Side-chain changes in a minibinder against a bacterial RiboL-PSP-HEPN protein

The target is a bacterial RiboL-PSP-HEPN domain-containing protein.

Target sequence: MITKSYLFKTLNRLDKLYNDSTTDDKKIFYSKLALIELCGWIEETMDDIVLRCAKRCLKSPANQKFIKDEIIKPNSNFQYEAFRKMLMIVIGLATLEKIEKKLEKTDKISALKGDLGNLKTSRNRAAHTHTKGTLRTYDAPSKTKHDFDRIYALLTELDAELQRHKC

Starting binder sequence: MKILNAEELLELARTKDFEAVMVFVYEGEDGPVLSVMGIVEDIEVAFSTTASKEEIISFMKEQLVEDPEIKSERVRRRVKHALDEYQ

A model of the two together, with the target as the first chain:
Amino acid sequence: MITKSYLFKTLNRLDKLYNDSTTDDKKIFYSKLALIELCGWIEETMDDIVLRCAKRCLKSPANQKFIKDEIIKPNSNFQYEAFRKMLMIVIGLATLEKIEKKLEKTDKISALKGDLGNLKTSRNRAAHTHTKGTLRTYDAPSKTKHDFDRIYALLTELDAELQRHKC
Amino acid sequence: MKILNAEELLELARTKDFEAVMVFVYEGEDGPVLSVMGIVEDIEVAFSTTASKEEIISFMKEQLVEDPEIKSERVRRRVKHALDEYQ
């Protein structure tokens, strides 16, 4: 079950603060926060998807704890390849390949990879320019909200397909 | 914007939830800089320190990621991500 309520509230608040701001420095501040909060939400959501797979597929509480503490915690990241690595440890690469192939019939894996790649680029830009960039170098929080909506839908479909796999 | 020193940052991280937070490590004019910025209790806050790479890693790891007194999981996760990228 993918949770979006806290990020939806956070992004709406940052969007309002952005729109109410009278200086470019404040607008940049809120734009960077929105981006970083979205990346963090994606990370947490992917970790949760992997953990729920582990709870469905593994009977041993010790093995579930191993996945959480030794696989998810050290590898948690919003990049698709980190997520894929954690998933294949839990469900096996053969199973993951089948799920990816099914979703890719409608370009869902490519779309997700593309969206996450764009976010990585934007996050690296935010880190590189600190607070000194121009307003035009950063997406407004409204754009980040649209990215959130799209990524939420893609992760919801992936999660549903993983749940259909009965382990 | 309230400018924090290290002790003020740690106190907030130990006692409050940050509503939004970003953590960056970058090369400043006088060496590496750790920057932690966010919103807590409707107040915009910023912390910055210039130090050696080893001192920044030690601060992030020992004072924020590994300290059980840190209650803000958002801060812990953001610092952990920055630490992993910087190491």

All structures and effects on binding described here are computed predictions that only experiments could confirm.

The first candidate combines Y26M, in the binder's first strand, with R78E, in its third helix, and the result is a large predicted loss. In the starting design, Y26 rests against target H130, while R78 lies against target I36 and forms a salt bridge with target E37. The mutant cannot be placed reliably on the target. A glutamate at position 78 would probably repel target E37, although the loss of the tyrosine ring may also contribute.

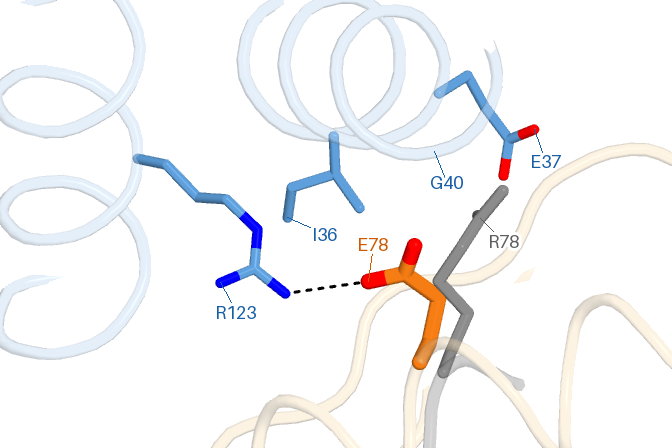
R78E near target I36, E37, G40 and R123, with the old side chain in gray, the new one in orange and target residues in blue. Each close-up shows one of several predicted models, with close polar atoms joined by dashes; only those that persist from model to model count as bonds in the text.

R77V, made alone in the third helix of the starting design, is expected to reduce affinity sharply. The arginine forms salt bridges with target E44 and D47, and with valine no dependable model of the complex emerges. Valine is short, uncharged and less suited to a helix, which suggests that this acidic patch needs a long, positive partner.

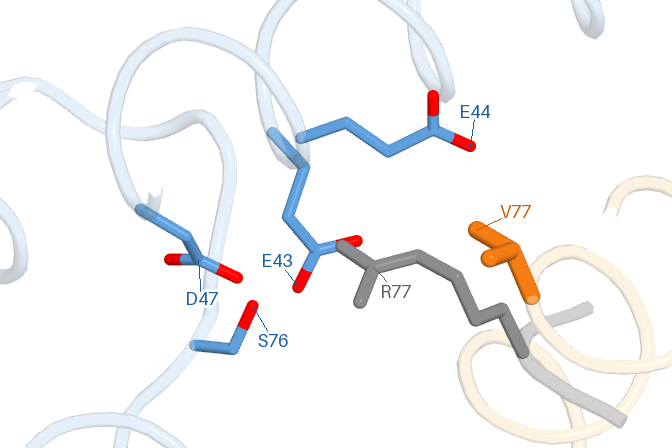
R77V with target E43, E44, D47 and S76.

With F24E in the first strand and I39L in the second, predicted affinity is much lower. Binder F24 covers a nonpolar patch made of target I36, A126 and A127, whereas the glutamate hydrogen bonds to target T129. At position 39, contact shifts from target L33 to L17. Binder M22 also loses touch with target F29 and L33. Putting a charge in place of the aromatic ring is a plausible cause, but the two mutations are not separated.

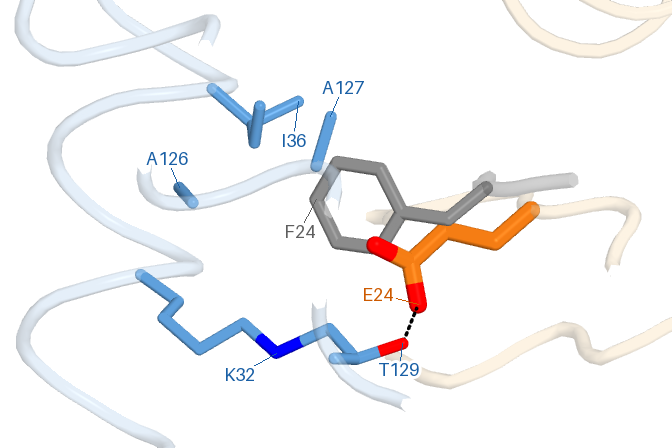
F24E with target K32, I36, A126, A127 and T129.

The pair D42M and E44M makes a far poorer predicted binder. Binder D42, in a loop, pairs with the charge of target R13, and binder E44, in the third strand, lies against target F29 and Y30 and hydrogen bonds to the tyrosine. Methionine is a poor substitute in either polar interaction, which may explain the loss, though the mutant's position is too uncertain to show new contacts.

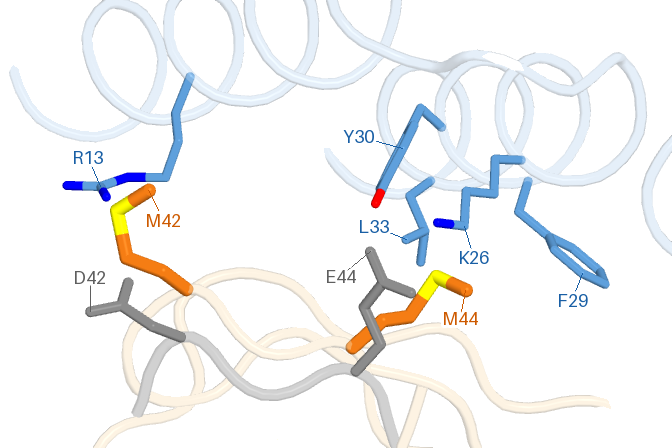
D42M and E44M with target R13, K26, F29, Y30 and L33.

D42F together with R78L is predicted to diminish binding greatly. These mutations remove the charges that pair with target R13 and E37, respectively, and no trustworthy bound arrangement is found. Hydrophobic bulk apparently cannot replace both salt bridges at once. The starting design remains the best design so far.

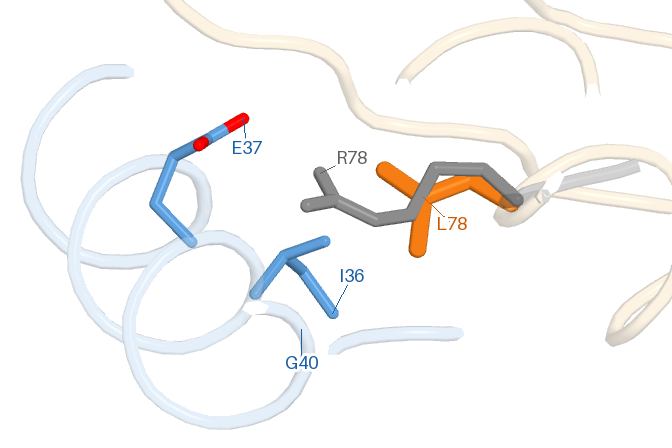
R78L with target I36, E37 and G40.

The next candidate carries E19F in the first strand and D84N in the third helix, and it brings a predicted gain. Binder E19 forms a salt bridge with target R13; the phenylalanine instead nestles against target T10, R13 and L14. An aromatic ring can lie along an arginine side chain while covering its neighbours, and this may be worth more than the ion pair. Position 84 has no consistent contact before or after, so E19F is the likelier contributor, though it is not tested alone. Both mutations are carried forward.

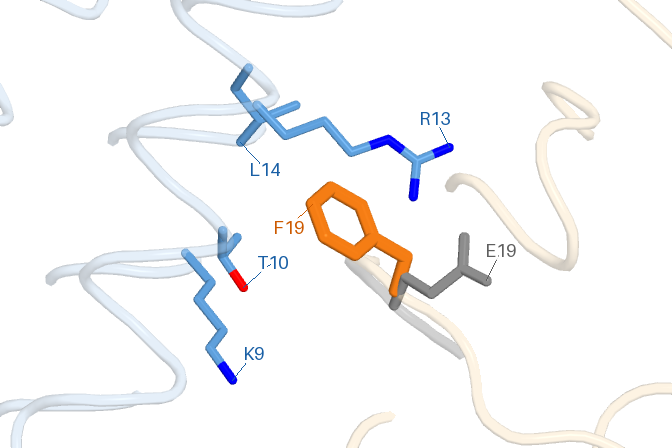
E19F with target K9, T10, R13 and L14.

Adding M22W and H81F to this design gives a large predicted loss. Binder M22, in the first strand, fits among target F29, K32, L33 and I36, and binder H81, in the third helix, hydrogen bonds to target R123. The mutant has no reliable placement. A rigid tryptophan may be too large for the space that flexible methionine fills, and phenylalanine cannot make the histidine's hydrogen bond.

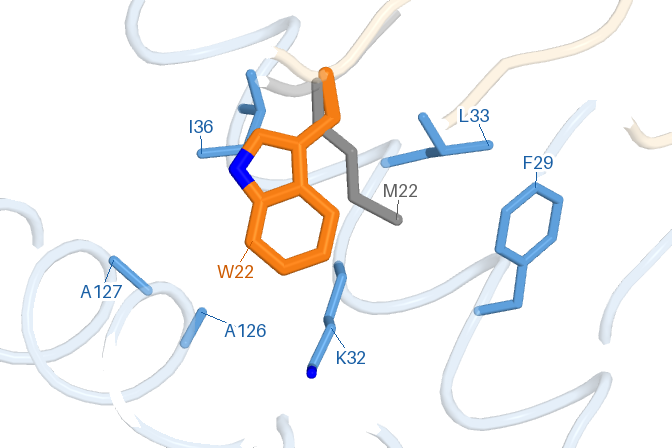
M22W with target F29, K32, L33, I36, A126 and A127.

I3E and Y26E together leave predicted affinity about the same. Position 3, in a loop, makes no lasting contact in either form. At position 26, the tyrosine's contact with target H130 gives way to hydrogen bonds with target H128 and T129. Binder F24 gains contact with those same residues but loses target I36. The new interactions seem to balance the old ones, and neither mutation is kept.

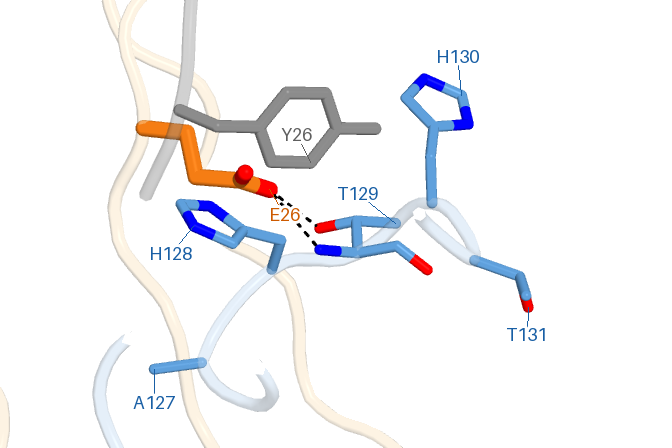
Y26E with target H128, T129 and H130.

R78I alone is expected to reduce affinity. In the best design so far, R78 forms salt bridges with target E37 and E44, whereas isoleucine only grazes target I36 and E37. This single mutation shows the arginine's own contribution, which probably comes from its reach and positive charge.

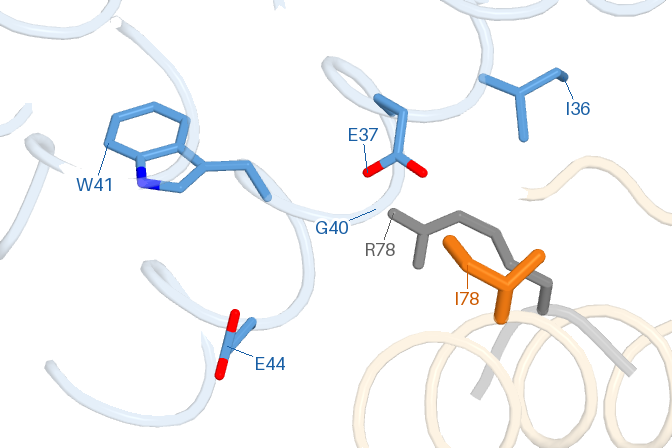
R78I with target I36, E37, G40, W41 and E44.

K80R, in the third helix, is predicted to boost binding. The lysine lies against target K73 and the arginine merely brushes it, so direct contact does not explain the gain. One helical turn away, however, binder N84 acquires a hydrogen bond to the backbone of target K73, which suggests an indirect effect on how the helix sits. K80R joins the best design so far.

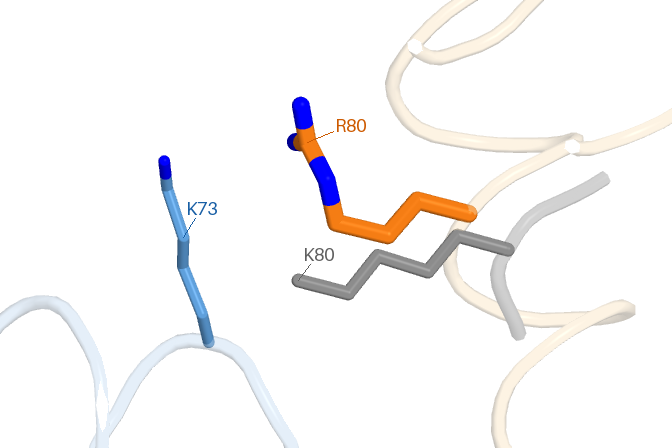
K80R with target K73.

For R78M with N84Q, predicted affinity is lower. Methionine lies against target I36 and E37 but gives up the arginine's salt bridges to target E37 and E44. Glutamine keeps the hydrogen bond to the backbone of target K73 while losing the asparagine's contact with target P74. The result fits a need for charge at position 78, although N84Q may share the cost.

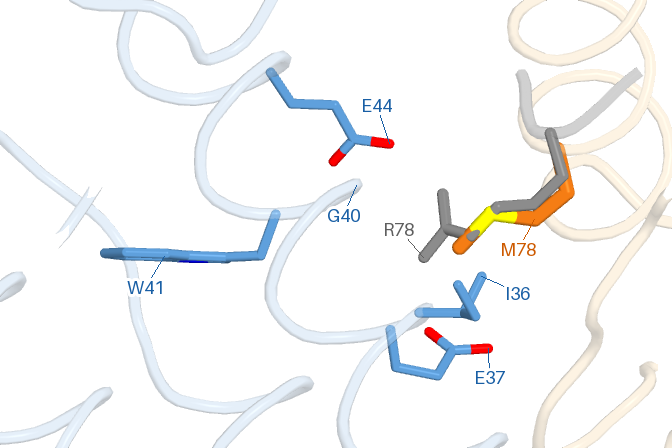
R78M with target I36, E37, G40, W41 and E44.

M37E, in the binder's second strand, makes essentially no difference to predicted binding. Both side chains rest against target F29, presumably because the nonpolar stem of glutamate can stand in for methionine. Binder R74 gains a hydrogen bond to target T10 with no evident benefit, and the best design so far is unchanged.

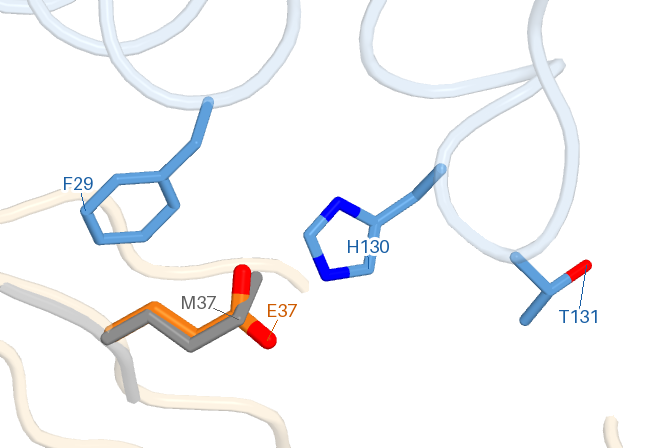
M37E with target F29, H130 and T131.

The candidate with I39W and N84A is a far poorer predicted binder. Binder I39 sits against target F29, Y30 and L33, while N84 touches target P74 and hydrogen bonds to the backbone of target K73. The mutant complex is too uncertain to interpret. Tryptophan may overcrowd the hydrophobic patch, and alanine has no side-chain group for the hydrogen bond.

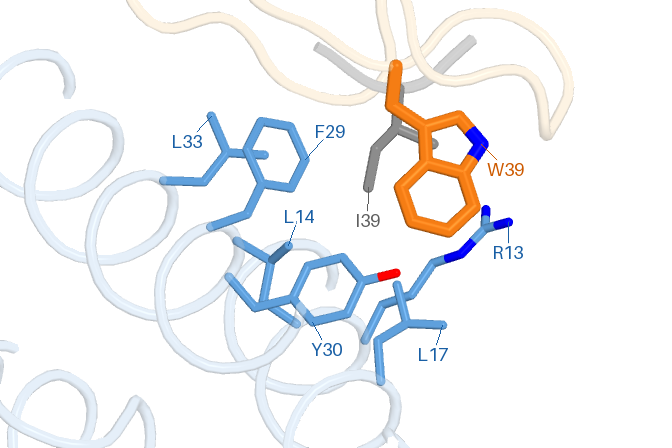
I39W with target L17, F29, Y30 and L33.

M37E paired with V79A, in the third helix, is expected to enhance affinity. The binder's new glutamate again rests on target F29, and neither valine nor alanine at position 79 makes a consistent target contact. Since M37E alone is neutral in the same background, the gain points to V79A, by itself or in combination. Alanine favors helices and may let this one settle differently, consistent with a new hydrogen bond from binder N84 to target S76. Both mutations are carried forward.

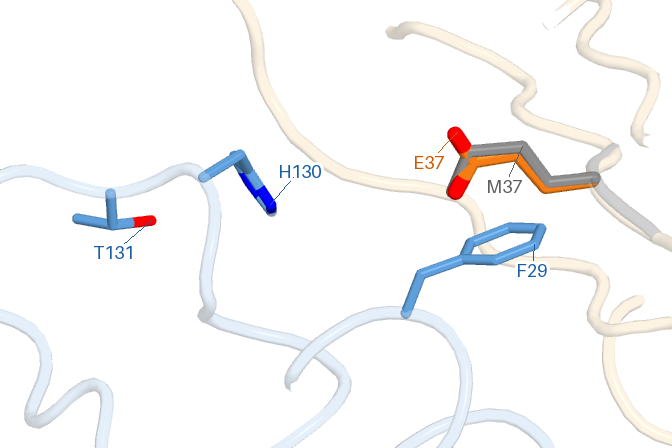
M37E with target F29, H130 and T131, in the candidate that also carries V79A.

A large predicted loss follows from M1V with R78Q. Binder M1, in the N-terminal loop, reaches target F29, a contact the shorter valine does not hold. Glutamine at position 78 loses the salt bridge to target E37 and only skims target I36, G40 and R123. Binder R77 switches from target D47 to target E37 and E44, and binder N84 loses its bond to target S76. The rearrangement apparently cannot make up for the missing contacts.

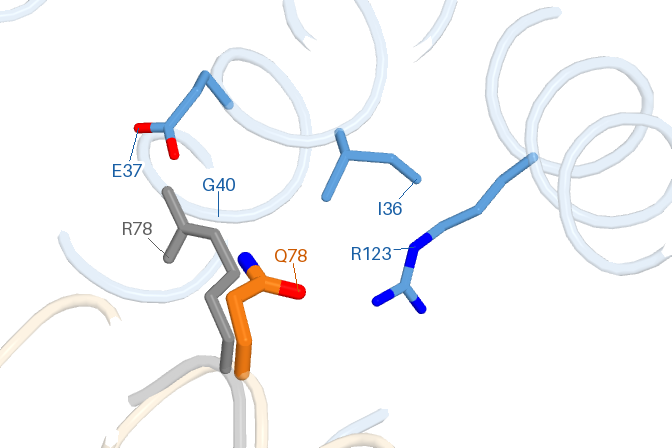
R78Q with target I36, E37, G40 and R123.

E27Y and R80T together are predicted to diminish binding. Position 27, in the first strand, has no lasting target contact in either form. R80 lightly touches target K73 and S76, and threonine does not keep those contacts. Binder H81 also loses contact with target S76, and binder N84 loses its hydrogen bonds to target S76 and the backbone of P74. This fits a supporting role for R80, though an effect of E27Y cannot be excluded.

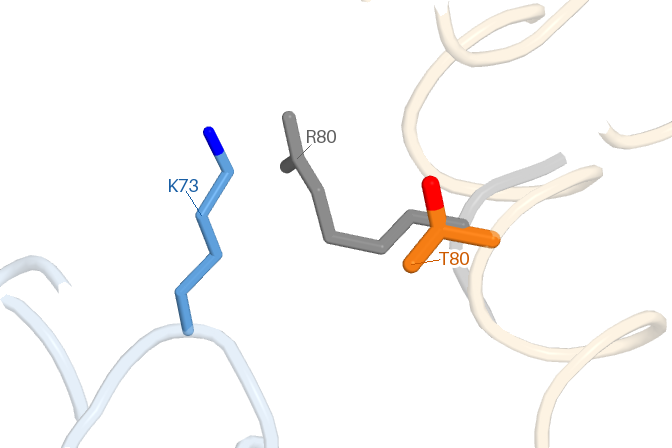
R80T with target K73.

With A20R and N84H, predicted affinity is much lower. Binder A20, in the first strand, is tucked against target L33 and E37, and N84 hydrogen bonds to the target loop at P74 and S76. No credible placement is found for the mutant. Arginine probably lacks room in the alanine's space, and histidine may not reproduce the asparagine's bonding geometry. Neither mutation is kept.

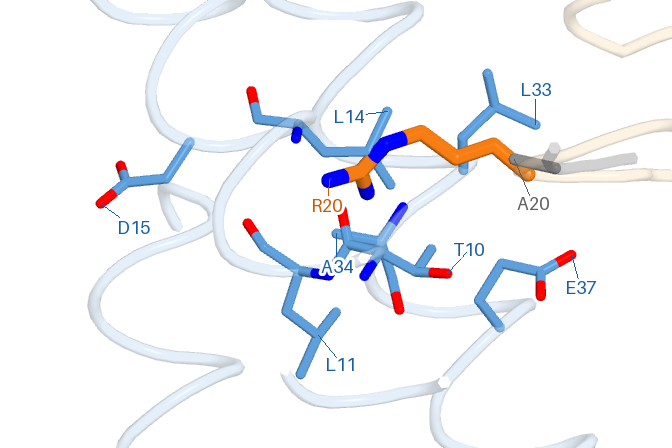
A20R, laid onto the earlier design's pose, with target T10, L14, L33, A34 and E37.

The best design overall carries E19F, M37E, V79A, K80R and D84N, and it is a far better predicted binder than the starting design.

Final binder sequence: MKILNAEELLELARTKDFFAVMVFVYEGEDGPVLSVEGIVEDIEVAFSTTASKEEIISFMKEQLVEDPEIKSERVRRRARHALNEYQ

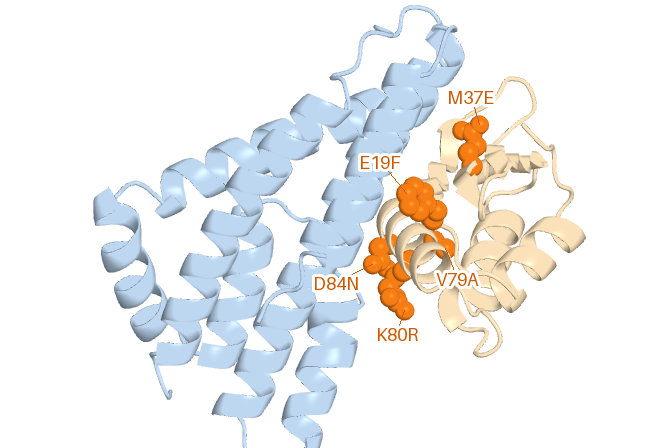
The whole final complex, with the target in pale blue, the binder in pale orange and side chains that differ from the start as orange spheres.

The predictions favor a binder whose strands lay well-fitted nonpolar side chains on the target's helices. Binder F19 covers target T10, R13 and L14, while a small A20, a flexible M22, an aromatic F24 and a medium-sized I39 cover the surface around target F29, L33 and I36, with M1 also reaching F29. Polar contacts complete this face: the backbone of binder V21 bonds to target E37, binder D42 pairs with target R13, and binder E44 bonds to target Y30. Binder positions 26 and 37 appear to tolerate glutamate.

Along the third helix, the predictions favor long, positive side chains facing target E37, E44 and D47. Binder R74, R77 and R78 supply them, and single mutations support the importance of the latter two. Further along, binder H81 hydrogen bonds to target E43 and R123, binder E85 pairs with target K120, and binder N84 bonds to the target loop at P74 and S76, perhaps helped by binder A79 and R80. The clearest thing to avoid is replacing R77 or R78 with a side chain that lacks positive charge. Paired mutations also argue, less directly, against extra bulk at binder positions 20, 22 and 39, a charge at 24, and nonpolar replacements at 42, 44 and 81.